Interviewer: The target is a SnoaL-like domain-containing protein from leotiomyceta, and the binder is a nanobody.

Target sequence: MVYNITEKETQPTIYSHINGSPSEINDRYCVSELCKGWPVYRDASEWNHYRHLFAKEGAFVFTTWSGGLPIDDFIKTSIKGRANGDFIMHRENGTLVDLNPSTQRAVGKMKATITQRFSWDGVDFDIECDCRFINFCLKEEGEWKIVYIKLFYEKDRVVPVDGRTVPQFDRTELEKYPPGYQYLAVAQSRLGHPILNDLPTMDNQAFFDLYAAMDAWLQGRPVGDLLEIPKEAVPRY

Starting design: QLQLVESGGGLVQAGGSMRLSCAASRNLAHWEMGWHRQAPGKQRELVAKILFILEDYADSVKGRFTISRDNTKNTVYLQMNSLKVEDTAVYYCAAKNPGYRKFYWGQGTQVTVSS

The two are predicted to dock like this:
């Protein structure tokens, strides 16, 4: 049910995470702003500001419907989705950053709620999915940039737009997906999107691999296998 | 090992229609899939490609050809309408995992458009 991650978390006595020198605070603030660019710029269709958050080369994002995708392909697909009427938004619910000054690596941990609007047979509803965006960041030519984003999906729900009415969801369809994002997955699949069923959720292997990747990243160690980055990616961290 | 198998080619009269199919040996829903063609004495050229909802077409086929996919069948289609003699070629199915540089190709299927 509720997972205990205490022995696997990035340790607060090892990395800069709260308080610290003026330099550490400044670096964590920059990374925190990068994380917030997703809900601020992506939701507003400010695609140039959004792209600027990411490294020039080798950046990947992982979402329910896109899978692992190079950032430029993700943006192109997202632009087309907006043009087709996809109405997905994000609420930022708080962001903290782990920084290792000696490796100049940072992990931005943004709590968020994915909110997406759907209409089935004339019934409007939102799916709300609580999650955490994990942003793997480094310095590129003196500036902090995002290289990889992968999410934890914690729980979701169906929310009526009119305050009363929601559609019925087929339990056998829901059971194809982990509990953390099963309603979002079913709703997105009806839009024709291919939905991954092995993303990080409570206590699955992908969840623990993502935690291992956060620590490895901060230590300057390779994360490509833990995050499932294509082996031909250049650069590949 | 990934295999791509084309079908649906053949002889058709100008102005006619034809649908090509490409069956993949495994799920490629998150891959870029496409069709290329090679006419005698010419280089292989992109005809159409699809990545999720993104469709891209060569100028010479825009408005006449439509690419689509059925992920439940691991199959990509090319609907070819208003065919011209200039469309005569071997059509190849192509797959590319995003972030990778390697293309995977099918064996090809001949399309011949007669006047």
């Amino acid at each position: 049910m509720v997972y205990n991650i205490t022995e696997k978390e990035t340790q607060p006595t090892i990395y800069s995470h709260i308080n610290g020198s003026p330099s550490e605070i400044n670096d964590r603030y920059c990374v925190s702003e990068l994380c917030k660019g997703w809900p601020v710029y992506r939701d507003a269709s400010e695609w140039n500001h959004y792209r600027h958050l990411f490294a020039k080369e080798g950046a990947f994002v992982f979402t329910t419907w896109s899978g692992g995708l190079p950032i430029d392909d993700f943006i192109k697909t997202s632009i087309k989705g907006r043009a087709n009427g996809d109405f997905i938004m994000h609420r930022e619910n708080g962001t903290l950053v782990d920084l290792n000054p000696s490796t100049q690596r940072a992990v931005g941990k943004m709590k968020a709620t994915i909110t997406q609007r759907f209409s089935w047979d004339g019934v409007d509803f939102d799916i709300e999915c609580d999650c955490r965006f994990i942003n793997f960041c480094l310095k590129e030519e003196g500036e902090w940039k995002i290289v990889y984003i992968k999410l934890f999906y914690e729980k979701d729900r169906v929310v009526p737009v009119d305050g009363r009415t929601v559609p019925q969801f087929d339990r056998t369809e829901l059971e194809k997906y982990p509990p953390g994002y099963q309603y979002l997955a079913v709703a997105q699949s009806r839009l024709g999107h291919p939905i991954l069923n092995d993303l990080p959720t409570m206590d699955n292997q992908a969840f623990f691999d993502l935690y291992a990747a956060m620590d490895a990243w901060l230590q300057g160690r390779p994360v490509g296998d833990l995050l499932e980055i294509p082996k031909e990616a250049v650069p590949r961290y | 090992q990934l295999q791509l198998v084309e079908s649906g080619g053949g002889l058709v009269q100008a102005g006619g229609s034809m649908r090509l199919s490409c069956a993949a040996s495994r799920n490629l829903a998150h891959w870029e899939m496409g069709w290329h063609r090679q006419a005698p004495g010419k280089q292989r050229e992109l005809v159409a490609k699809i990545l999720f909802i993104l469709e891209d077409y060569a100028d010479s086929v825009k408005g006449r050809f439509t690419i689509s996919r059925d992920n439940t069948k691991n199959t990509v289609y090319l609907q070819m309408n208003s065919l011209k003699v200039e469309d005569t070629a071997v059509y190849y199915c192509a797959a590319k995992n995003p972030g990778y540089r390697k293309f995977y190709w099918g064996q090809g299927t001949q399309v011949t458009v007669s006047s």

How does this design sit on the target?

Designer: With each chain numbered sequentially, not by an antibody scheme, the binder's A29 and H30 in CDR1 meet the target loops around W65 and P194. CDR2 residues 51 to 54 lie along the target helix from D73 to K80. CDR3 reaches the target's strand residues L69 and P70 and its loop around E232. Every structure and outcome here is computed, and none is confirmed by experiment.

Interviewer: What does the binder mutation N97R do? This CDR3 asparagine has no stable contact with the target.

Designer: The calculation favors it, so it becomes the incumbent, the design that subsequent mutations build on. R97 just grazes the target's E228, while the binder's H30 loses contact with target S66. A long, positive side chain may suit this acidic loop, though so faint a contact explains little.

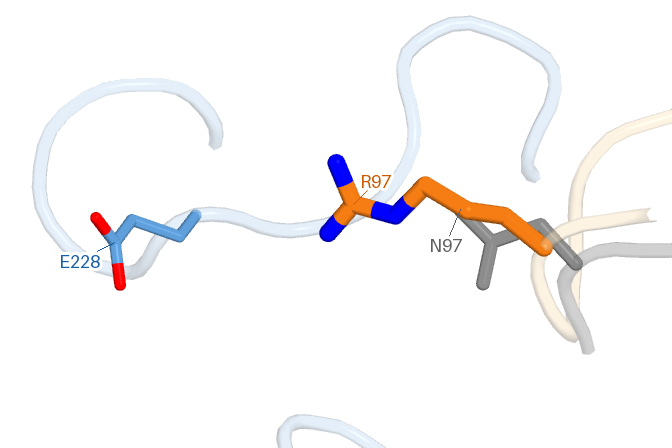
N97R is shown near target E228, with the old side chain gray, the new one orange and the target's residues blue. Here and below, any dashes link polar atoms that lie close in one sampled model; the text follows the consensus of the predictions, so the two can differ.

Interviewer: In CDR1, A29 rests against the target's P194. How does A29Y fare?

Designer: It is strongly disfavored, and alanine stays. The prediction cannot place this design reliably, so there are no new contacts to read. Possibly the space beside P194 is too small for an aromatic ring.

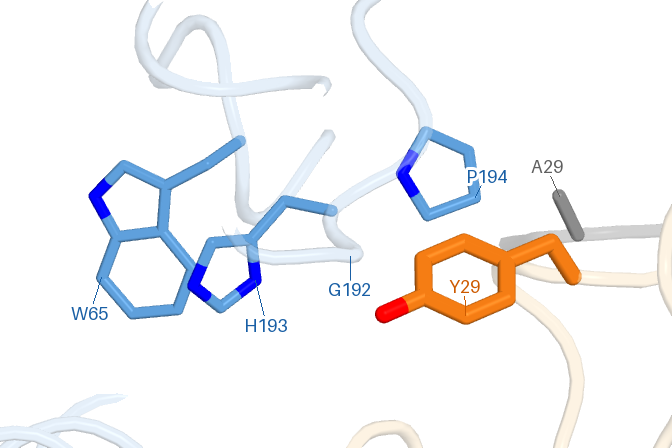
A29Y is shown with target W65, G192, H193 and P194.

Interviewer: And L51Y, at the CDR2 leucine that touches the target's D73?

Designer: The calculation disfavors it heavily, so L51 remains. No dependable binding arrangement emerges. Tyrosine is longer and more rigid than leucine, and may not fit against the helix.

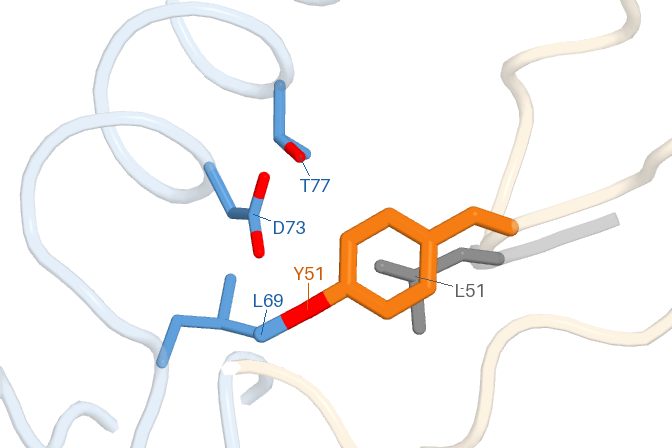
L51Y is shown with target L69, D73 and T77.

Interviewer: Its neighbour F52 contacts the target's W65, S66, L69, T77 and P194. What comes of F52L?

Designer: This design is favored and takes over as the incumbent, carrying R97 and L52. Leucine keeps all those partners except L69, which the binder's L51 picks up, and the binder's H30 regains S66. A smaller hydrophobic side chain may let its neighbours settle more closely.

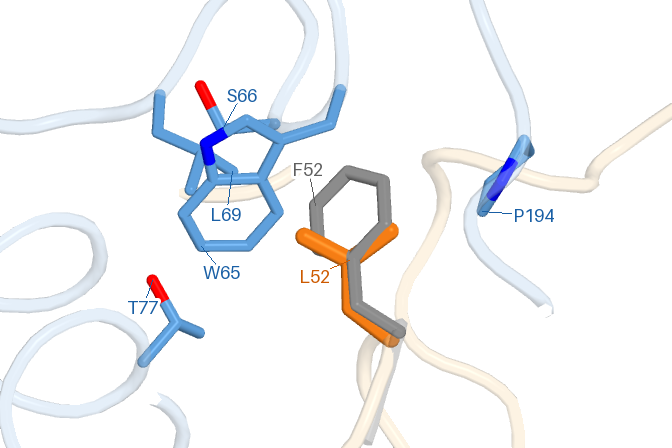
F52L is shown with target W65, S66, L69, T77 and P194.

Interviewer: The binder's L51 now touches both L69 and D73 on the target. What about L51A?

Designer: It is disfavored by a wide margin, and leucine is kept. The binder's placement becomes uncertain. Since both tyrosine and alanine fare badly, the site probably needs an intermediate size, with alanine too short to reach.

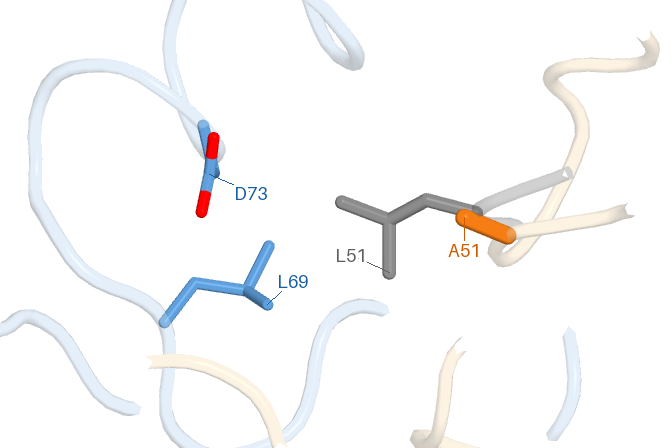
L51A is shown with target L69 and D73.

Interviewer: L52M changes the leucine lying against the target's W65, S66, T77 and P194. What happens?

Designer: The calculation strongly disfavors it, leaving L52 in place. Methionine retains S66 and P194 but loses W65 and T77. Elsewhere, the binder's H30 loses S66 and its I53 gains target H193. Phenylalanine and leucine both bridge W65 and T77, so shape seems to matter beyond hydrophobicity, and a flexible, unbranched chain may fill that space poorly.

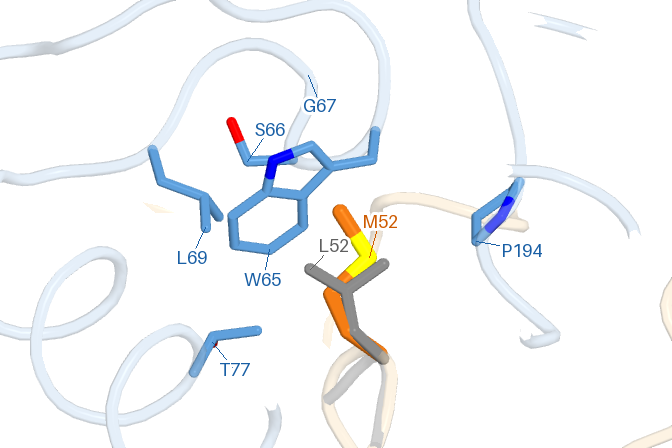
L52M is shown with target W65, S66, G67, L69, T77 and P194.

Interviewer: The binder's H30 hydrogen-bonds to the target backbone at W65 and P194, and nestles against S66, G67, P194 and L196. How does H30E do?

Designer: It is heavily disfavored, so histidine stays. The prediction yields no trustworthy pose. Histidine can donate hydrogen bonds to backbone carbonyls, whereas charged glutamate cannot, and burying that charge probably adds a cost.

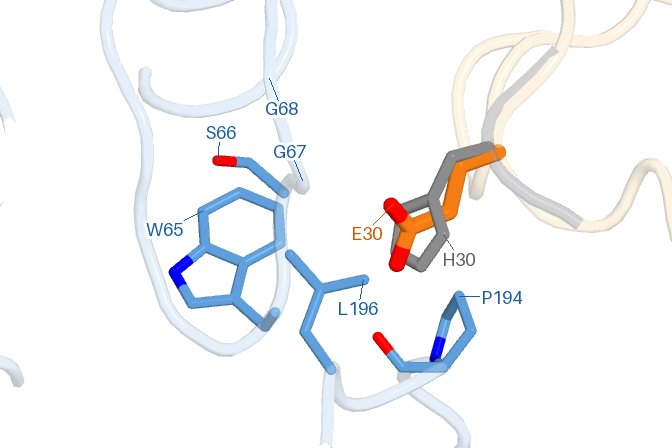
H30E, laid onto the earlier design's pose, is shown with target W65, S66, G67, G68, P194 and L196.

Interviewer: In CDR3, Y100 leans on the target's P230 and E232 and hydrogen-bonds to the backbone of K231. What does Y100S give?

Designer: A design the calculation strongly favors, so S100 joins R97 and L52 in the incumbent. Serine hydrogen-bonds to E232. The binder's R97 now also hydrogen-bonds to the target's E228 backbone and lies against P230. Removing the ring plausibly makes room for the arginine to engage this loop.

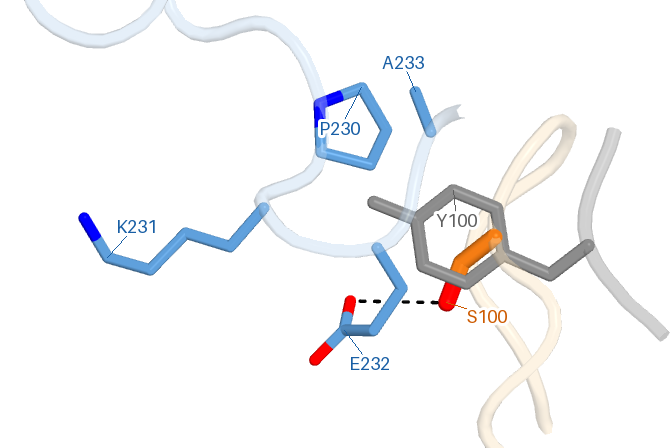
Y100S is shown with target P230, K231, E232 and A233.

Interviewer: What about H30V, replacing the histidine that links the target's W65 and P194 loops?

Designer: It is sharply disfavored, and H30 is retained. Valine touches target G67 and P194, but the hydrogen bonds and the S66 and L196 contacts vanish. The binder's L52 trades target S66 for L69, and its I53 gains T77. Neither valine nor glutamate offers a ring or a side-chain hydrogen-bond donor, which may explain both results.

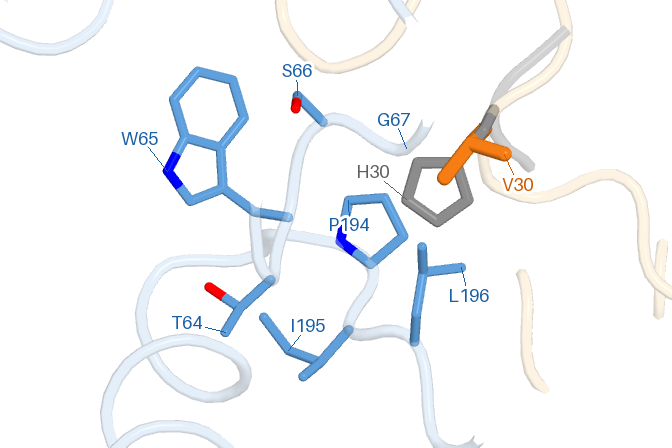
H30V is shown with target T64, W65, S66, G67, P194, I195 and L196.

Interviewer: The incumbent's R101 only brushes the target's E232 and V234. Does R101Y change anything?

Designer: The calculation is essentially indifferent, and the incumbent keeps arginine. Tyrosine rests against E232 with no evident benefit, suggesting that this CDR3 side chain contributes little.

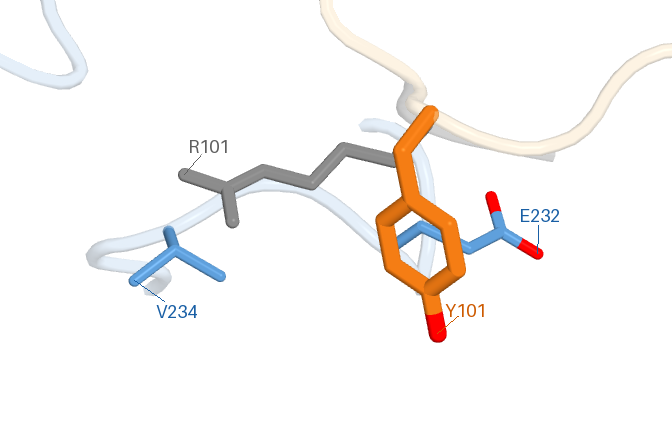
R101Y is shown with target E232 and V234.

Interviewer: Nearby, G99 skims the target's F60, P70, E232 and A233. How does G99R turn out?

Designer: Strongly disfavored, so glycine remains. The binder finds no reliable position. Arginine may crowd this close approach, or CDR3 may need a backbone shape that glycine adopts more easily.

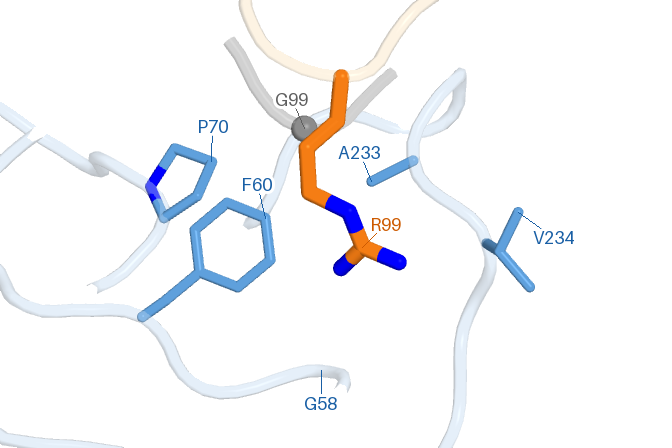
G99R is shown with target G58, F60, P70, A233 and V234.

Interviewer: And P98V, where the binder's proline sits on the target's L69 and P70?

Designer: The calculation disfavors it by a large margin, and proline stays. Valine touches the same residues, so the contacts do not explain the result. Proline's ring may hold CDR3 in a useful conformation.

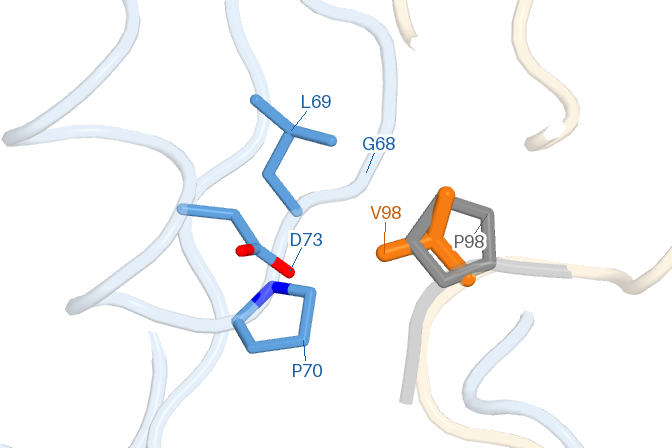
P98V is shown with target G68, L69, P70 and D73.

Interviewer: In CDR2, L54 lies along the target helix at K76, T77 and K80. What does L54V do?

Designer: It comes out about level, so the incumbent stands. Valine keeps those contacts, and the binder's D56 gains a salt bridge to K76. A smaller branched side chain seems adequate here, though the new salt bridge brings no net advantage.

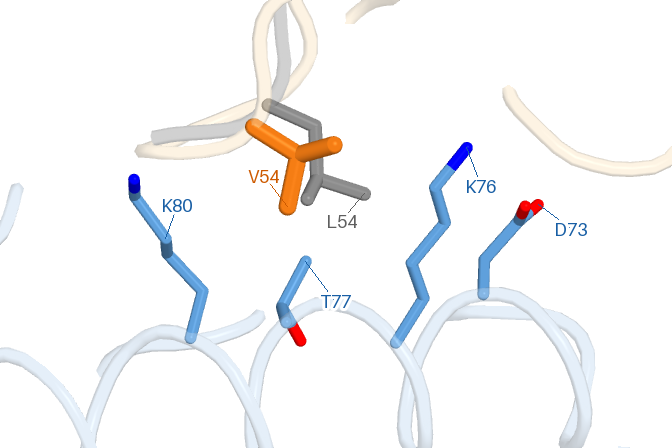
L54V is shown with target D73, K76, T77 and K80.

Interviewer: L51H puts histidine where leucine meets the target's L69 and D73. What is the result?

Designer: This design is heavily disfavored, and L51 is kept. Histidine loses D73 and scarcely reaches L69, while the binder's P98 loses target P70. New contacts from binder I53 to T77 and from binder S100 to E232 do not compensate. Taken with tyrosine and alanine, this suggests a need for leucine's size and nonpolar shape.

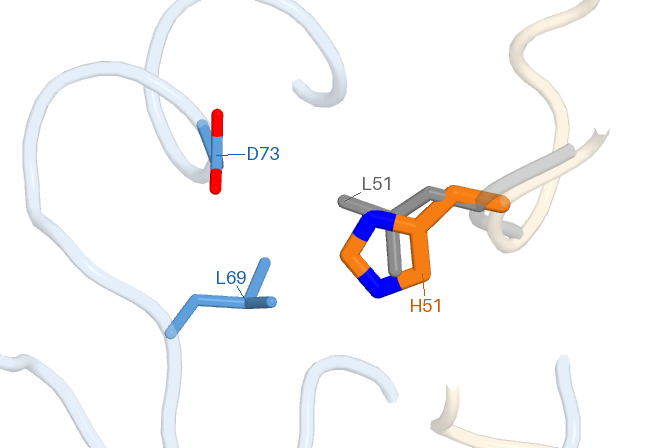
L51H is shown with target L69 and D73.

Interviewer: How about L54Y, at the leucine spanning the target's K76, T77 and K80?

Designer: The calculation disfavors it, so L54 stays. Tyrosine holds only K76, although the binder's L51, I53 and S100 gain contacts with target T77, H193 and E232, respectively. Leucine and valine probably follow the helix surface better than a large, flat ring.

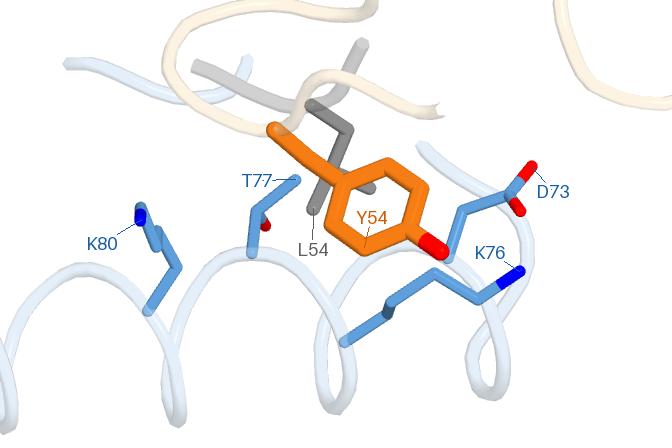
L54Y is shown with target D73, K76, T77 and K80.

Interviewer: The binder's I53 touches the target's K80. What happens with I53L?

Designer: It is neither favored nor disfavored, and isoleucine remains. Leucine keeps K80 and adds target H193, while the binder's L52 exchanges target W65 for L69. These similar side chains appear to serve about equally well.

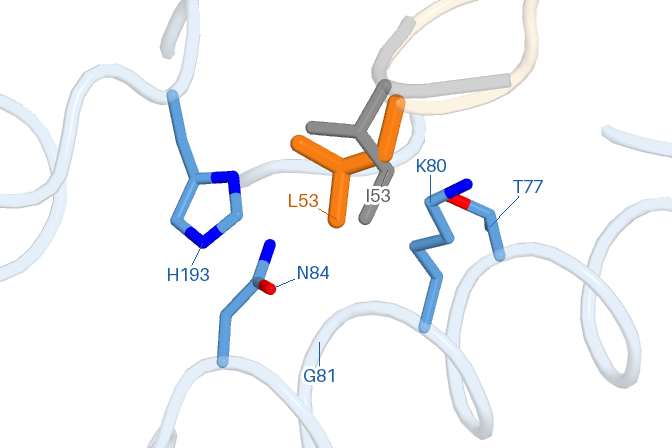
I53L is shown with target T77, K80, G81, N84 and H193.

Interviewer: Which design is best overall?

Designer: The one carrying N97R, F52L and Y100S. The calculation strongly favors it over the start, and its interface is predicted with confidence.

Final design: QLQLVESGGGLVQAGGSMRLSCAASRNLAHWEMGWHRQAPGKQRELVAKILLILEDYADSVKGRFTISRDNTKNTVYLQMNSLKVEDTAVYYCAAKRPGSRKFYWGQGTQVTVSS

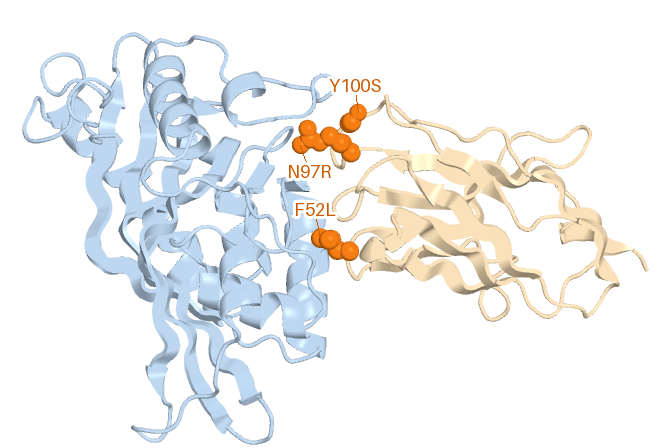
The whole final complex is shown with the target pale blue, the binder pale orange and the side chains changed by N97R, F52L and Y100S as orange spheres.

Interviewer: So what does this target want from a binder?

Designer: In CDR1, the predictions favor a small residue at 29 and histidine at 30, hydrogen-bonded to the target backbone at W65 and P194. In CDR2, they favor leucine at 51, against target L69 and D73, and at 52, between those loops and T77. Positions 53 and 54 accept similar branched hydrophobic residues along the helix.

In CDR3, they favor proline at 98 on target L69 and P70, followed by glycine. Arginine at 97 and a small, polar serine at 100 hydrogen-bond to the target's E228 to E232 loop, which the binder's K102 also touches. Position 101 takes arginine or tyrosine.

For predicted binding, avoid bulk at 29 and 99, aromatic rings at 51, 54 and 100, alanine at 51 and methionine at 52, and avoid giving up the binder's H30 or P98.